Our target is a soluble P-type ATPase from Nautiliaceae.

Here is its sequence: MKLEIQNVGTIEIKNIVLDFNGTIAKDGRVYEEIKDKIIKLAKNFDIYVLTSDTHGNAKKELSELPVKLQILKTSNHTEEKKEFVENLKNTFAVGNGSNDSLMLKVADIGVCVINDEGVSSKSIINCDILCKSIIDALNLLEYPKRIVATLRG

And here is the minibinder we start from: SNEKIEKSLKIIEEILEILEKSKSPKIKREEVVSYLEELKKELPEIRPSEKRLLWIYKHYKYSDEELIDKEEFKKRLENLKKSLKKEQ

Every structure and binding outcome I describe is predicted rather than measured.

We begin with R76→Q, in the binder's fourth helix, which yields a mutant predicted to grip the target less firmly than the starting design. The arginine lies against the target's V8 and hydrogen bonds to its backbone. With glutamine, no reliable bound arrangement emerges, so I can only suggest that this design benefits from arginine's longer reach. The starting design remains the current lead.

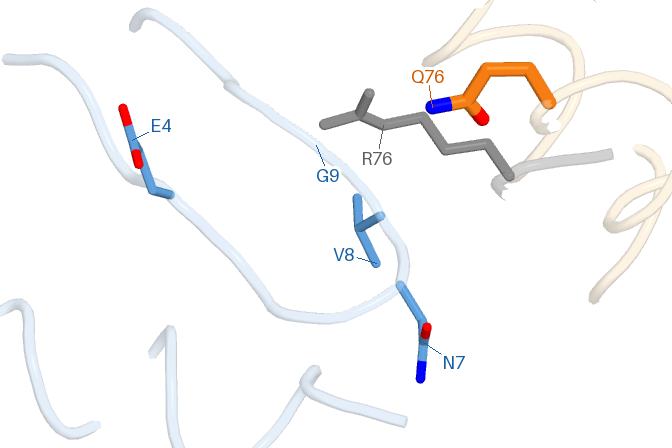
R76→Q near target E4, N7, V8 and G9, with the old side chain in gray, the new one in orange and the target's residues in blue. In every panel, a dashed line is a polar contact in that particular model; the text goes by what most predictions agree on, which may be fewer bonds.

Here's my read on H59→N, in the binder's third helix: probably no real difference in predicted affinity. Like histidine, asparagine rests on the target's G9 and hydrogen bonds to the backbone of T10. Elsewhere, the binder's R47 and R76 lose their backbone bonds to target C127 and V8, at no apparent net cost. We leave this mutation aside.

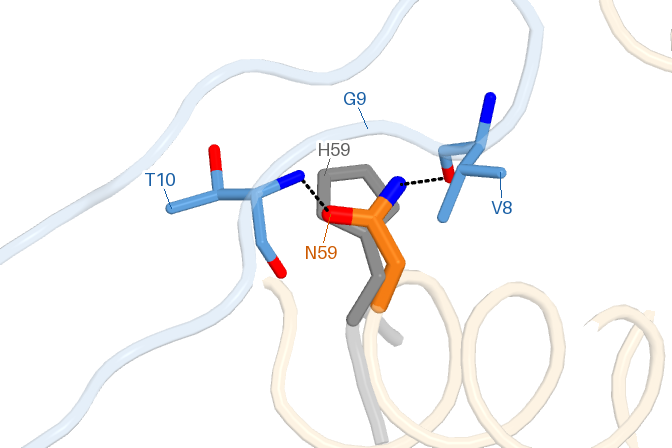
H59→N beside target V8, G9 and T10.

Carrying L54→K, also in the third helix, the binder is expected to interact more weakly than the current lead. Leucine only grazes the target's V106, and the mutant cannot be placed with any certainty. A new positive charge near target K105 might be unwelcome in this design, but the contacts don't settle it. We keep the leucine.

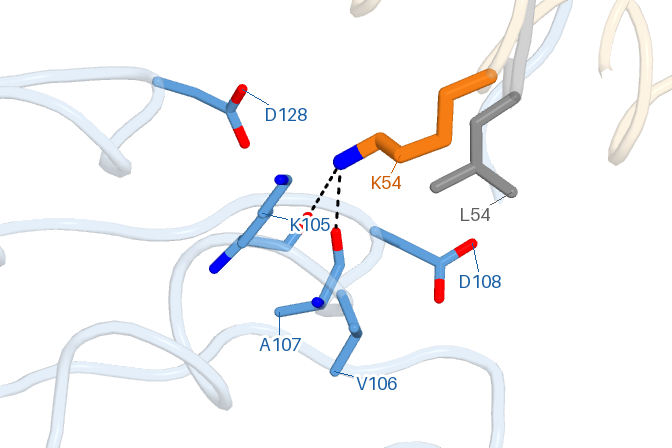
L54→K with target K105, V106, A107, D108 and D128.

Benchmarked against the current lead, the mutant combining E45→F, R47→Q, I56→F and R76→K ranks lower for predicted binding. In the lead, the binder's loop residue R47 forms a salt bridge with target D128 and bonds to the backbone of N126 and C127, while binder E45 brushes target K105. The binder's I56 and R76 both lean on target V8. The mutant has no dependable bound structure. Removing the charge at position 47 is a plausible cost, but I can't separate it from the other mutations, and we keep none.

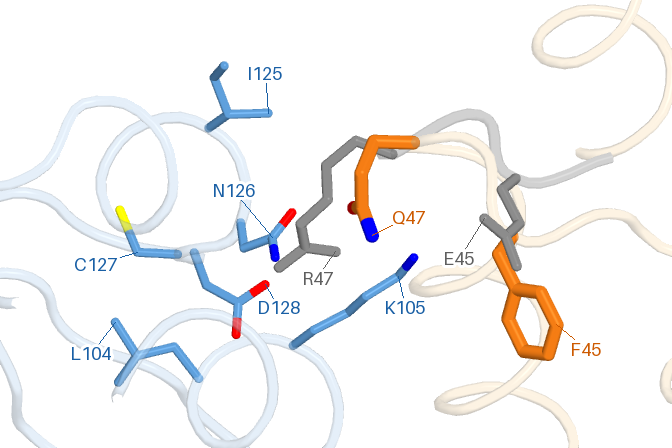
R47→Q and E45→F near target K105, N126, C127 and D128.

For the mutant with W55→R and N79→I, the modelled interface binds far worse. The binder's W55, on the third helix, nestles among target V8, I11, L151 and D128 and hydrogen bonds to the backbone of D108. On the binder's fourth helix, N79 touches and hydrogen bonds to target N7. There is no trustworthy complex to inspect afterward. Putting a charge on a largely hydrophobic patch could be costly, though either mutation may be responsible. The lead stands.

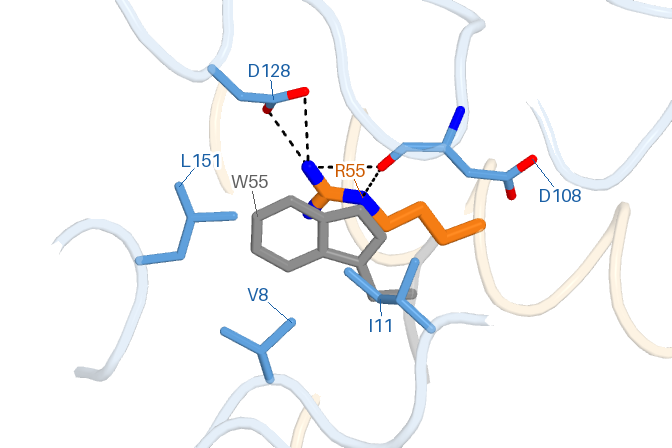
W55→R among target V8, I11, D108, D128 and L151.

N79→F yields a binder predicted to hold the target more firmly than the current lead. Phenylalanine gives up the hydrogen bond to target N7 but still lies against that residue, and the binder's R52 loses its bond to the backbone of target G153. So the prediction improves even as hydrogen bonds disappear. My inference is that a broad, flat ring covers this surface well, whereas an exposed hydrogen bond has to compete with water. This mutant becomes the current lead.

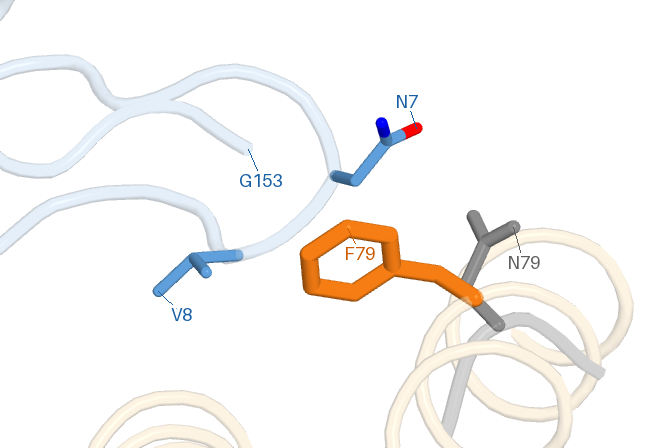
N79→F beside target N7, V8 and G153.

My read on K51→R with F79→Q: probably a large loss in predicted affinity. The binder's K51, on the third helix, pairs with target D128 and bonds to the backbone of K105 and A107. Arginine preserves the charge, but its wider tip may not fit the same site. Meanwhile, glutamine takes the ring away from target N7. Without a credible bound model I can't apportion the loss, and we discard both.

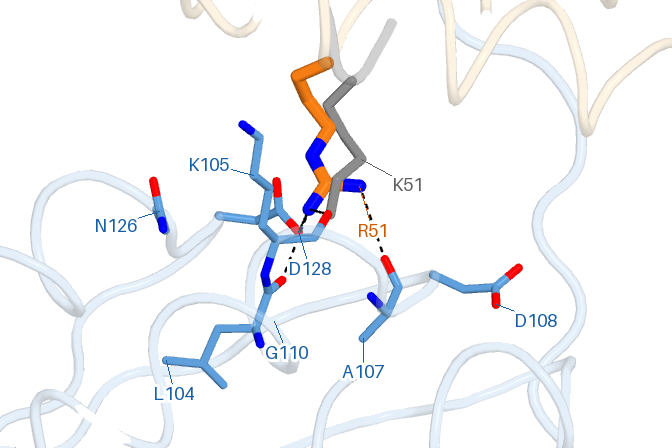
K51→R near target K105, A107, D108 and D128.

Carrying R76→Q, now alongside F79, the binder forms an interaction computed to be far weaker than that of the current lead. Again we remove the arginine that covers target V8 and bonds to its backbone, and again the mutant finds no convincing position. Apparently F79 alone cannot make up for that, so R76 stays.

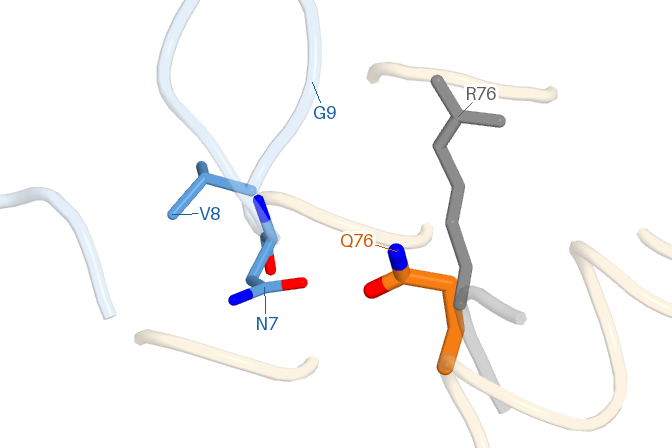
R76→Q beside target N7, V8 and G9.

Set against the current lead, the mutant with N2→K, Y35→K, Y62→E and R76→Q ranks lower for predicted binding. Binder positions 2 and 35, in the first and second helices, make no lasting contact before or after. Position 62, in the third, goes from skimming target K89 to skimming K89 and N90. This time we can see the binder's Q76: it keeps the backbone bond to target V8, but both it and binder I56 stop pressing against that residue. Thinner coverage of V8 may explain the loss, although no mutation is isolated. We keep none.

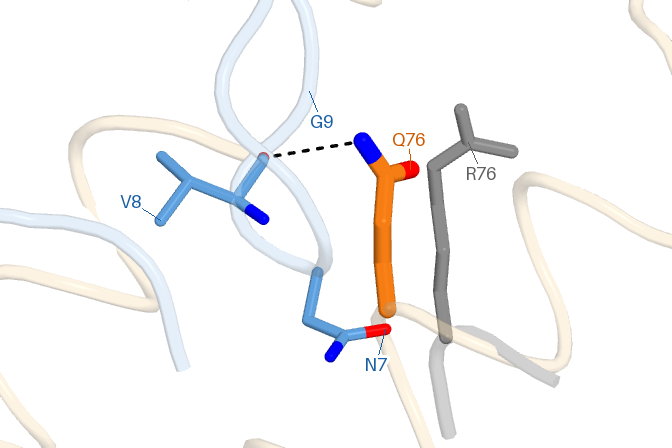
R76→Q in the combined mutant, with target N7, V8 and G9.

With R47→K and K58→R, the interface is predicted to bind about the same. Lysine in the binder's loop preserves the salt bridge to target D128 and the backbone bond to N126, and now rests against N126 too. Arginine in the third helix preserves the salt bridge to target D108 and adds a backbone bond to V106, while binder K51 picks up one to target L104. Retaining the charges seems to matter more than these additions. The lead is unchanged.

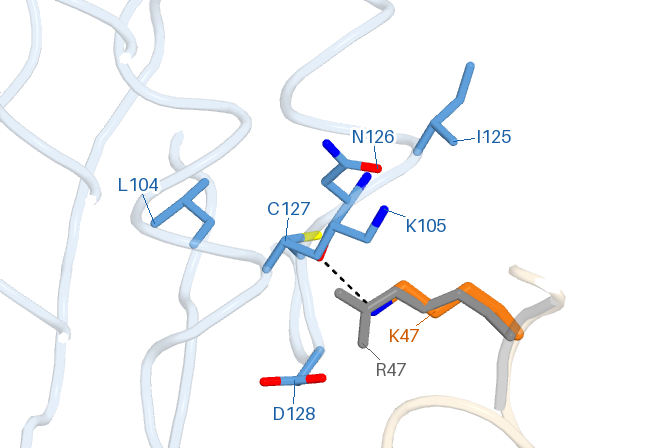
R47→K near target K105, N126, C127 and D128.

Together, E45→R, R47→T, R52→Q and F79→E yield a binder expected to grip far less firmly. In the current lead, E45 and R47 form salt bridges with target K105 and D128, respectively. Binder R52, on the third helix, just reaches target G153, and binder F79 covers target N7. So we reverse one paired charge, delete another and trade a ring for an acid. Any of those could hurt, and the complex is too uncertain to say which. We drop the set.

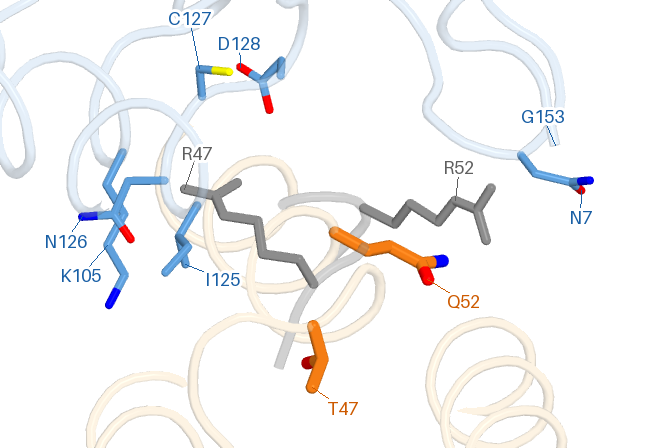
R47→T and R52→Q with target N7, N126, D128 and G153.

How do I read H59→Y with K86→H? Probably no real change in predicted affinity. Tyrosine spreads over target G9 and T10 but gives up histidine's bond to the T10 backbone, perhaps an even trade. Binder position 86, in the fourth helix, has no persistent contact either way. Neither mutation goes forward.

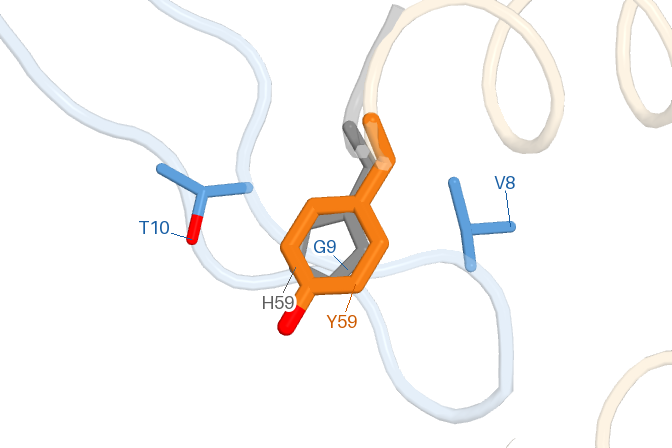
H59→Y beside target V8, G9 and T10.

Carrying H59→N, this time with F79 present, the binder makes a stronger predicted interaction than the current lead. Asparagine keeps the contact with target G9 and the backbone bond to T10, and also settles against T10, although binder R76 eases off target V8. It may succeed by combining the coverage tyrosine offered with the bond tyrosine lost. Remember that this same mutation was neutral in the starting design, so its neighbors matter. We adopt it as the current lead.

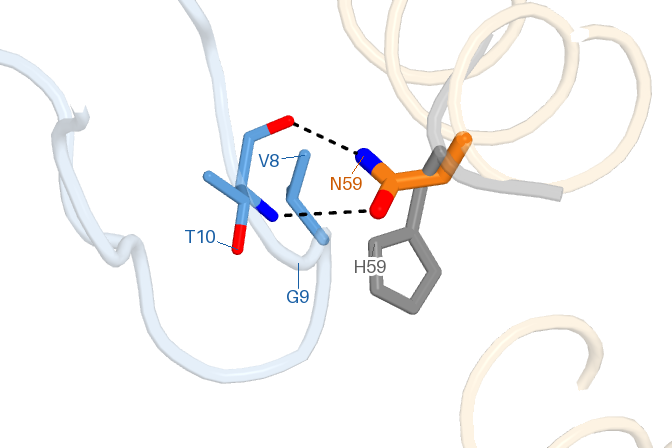
H59→N with target V8, G9 and T10.

Compared with that lead, the mutant bearing E45→R, E50→D, R52→Q and Y62→E ranks lower for computed binding. The binder's E45 and its third-helix neighbor E50 both pair with target K105. Afterward, arginine puts a like charge beside that lysine, and the shorter aspartate no longer engages it. Binder position 52 loses its faint contact with target L151 and G153, and position 62 stays out of contact. Binder W55 gains contact with target D128, but I suspect the electrostatics around K105 outweigh that. The lead holds.

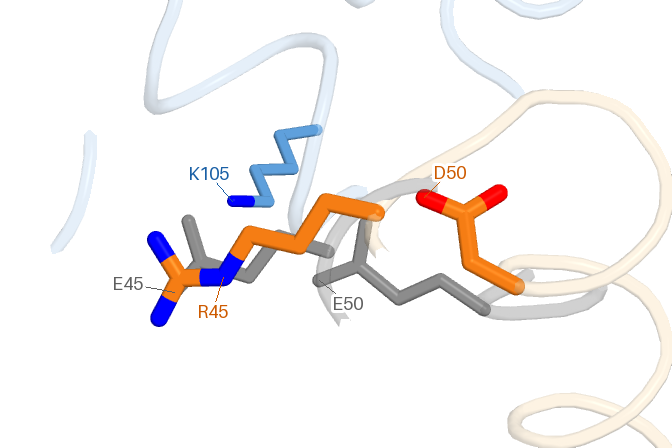
E45→R and E50→D beside target K105.

For the F79→I mutant, the modelled interface binds far worse. In the current lead, the ring spans target N7, V8 and G153, and with isoleucine the binder has no well-defined placement. This single mutation tells us that being hydrophobic isn't enough. A short, branched side chain presumably cannot cover the same ground. We keep F79.

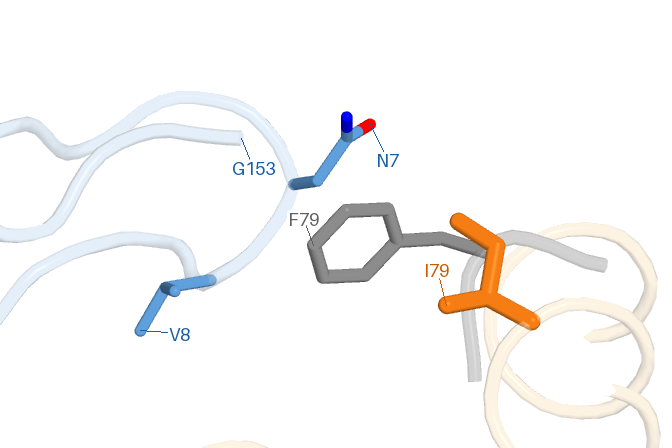
F79→I with target N7, V8 and G153.

E87→L, near the end of the binder's fourth helix, gives a looser predicted grip than the current lead. Neither side chain touches the target consistently, and the only contact change is a new bond from binder R47 to the backbone of target K105. The contacts don't explain this result. We keep the glutamate.

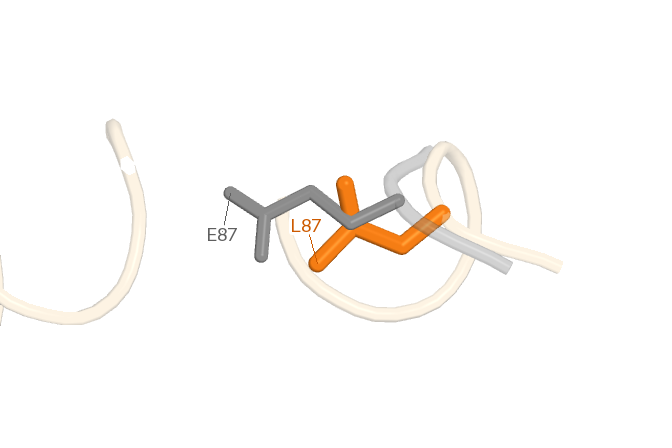
E87→L, with no target residue near enough to draw.

Here's my read on R52→Y, L54→K, Y62→E and S83→E together: probably a gain in predicted affinity. Where the binder's R52 only brushed target L151 and G153, tyrosine lies against V8 and bonds to the L151 backbone. Binder K54 grazes target K105 and V106, binder E83 in the fourth helix grazes target G153, and binder E62 makes no steady contact. Elsewhere, binder R76 comes against target N7, while binder E50 and K51 lose their salt bridge and backbone bond to target K105. Tyrosine is the tempting explanation, but nothing isolates it. All four mutations enter the current lead, including L54→K, which hurt by itself in the starting design.

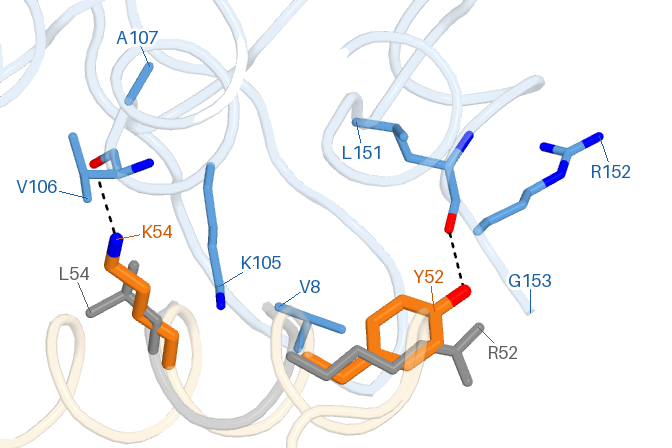
R52→Y and L54→K near target V8, K105, V106, L151 and G153.

Carrying W55→V and R76→Q, the binder forms an interaction predicted to be stronger than that of the current lead. Valine keeps tryptophan's contacts with target V8 and I11 and adds G9, while giving up L151 and the backbone bond to D108. Binder position 76 trades its contact with target N7 for a bond to the V8 backbone. Every earlier mutant containing R76→Q lost ground, but here the arginine has already left V8, and binder Y52 now reaches both target V8 and L151. That may make the two large side chains dispensable, though I can't credit either mutation alone. We keep both.

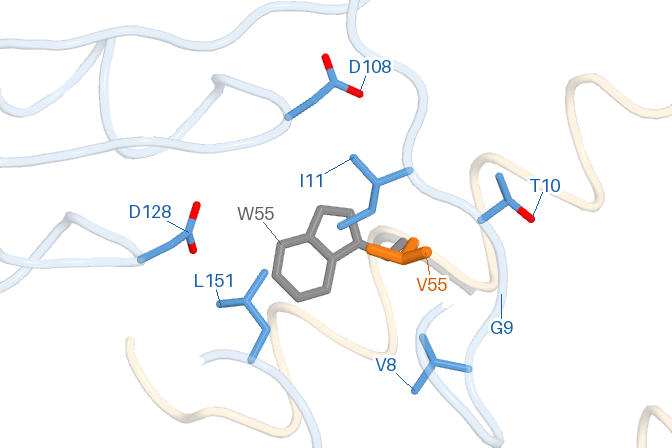
W55→V among target V8, G9, I11, D108 and L151.

That mutant is our best design overall, with a confidently modelled interface and far better predicted binding than the start. It carries R52→Y, L54→K, W55→V, H59→N, Y62→E, R76→Q, N79→F and S83→E.

Here is its sequence: SNEKIEKSLKIIEEILEILEKSKSPKIKREEVVSYLEELKKELPEIRPSEKYLKVIYKNYKESDEELIDKEEFKKQLEFLKKELKKEQ

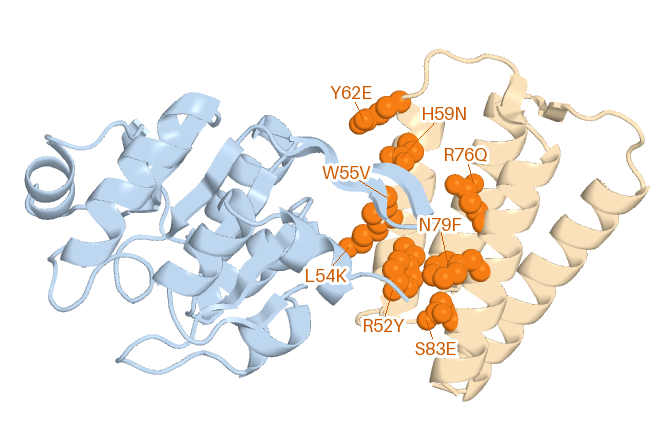
The whole final complex, with the target in pale blue, the binder in pale orange and the side chains that differ from the start as orange spheres.

So what does this target want? The predictions favor nonpolar coverage around its V8, supplied by the binder's Y52, V55, I56 and F79. The clearest preference is for an aromatic ring at position 79. Around that patch, they favor hydrogen bonds to the target's backbone: binder N59 to target T10, binder Q76 to target V8, binder Y52 to target L151 and G153, and binder K54 to target K105. They also favor complementary charges, with the binder's K51 and K58 facing target D128 and D108, and the binder's E45 facing target K105.

The predictions argue against replacing the ring at binder position 79. More tentatively, since the evidence comes from combined mutations, they disfavor arginine at binder positions 45, 51 and 55. And they discourage shortening the binder's R76 while it still helps cover target V8, favoring glutamine there only in the design that also has Y52, V55 and N59.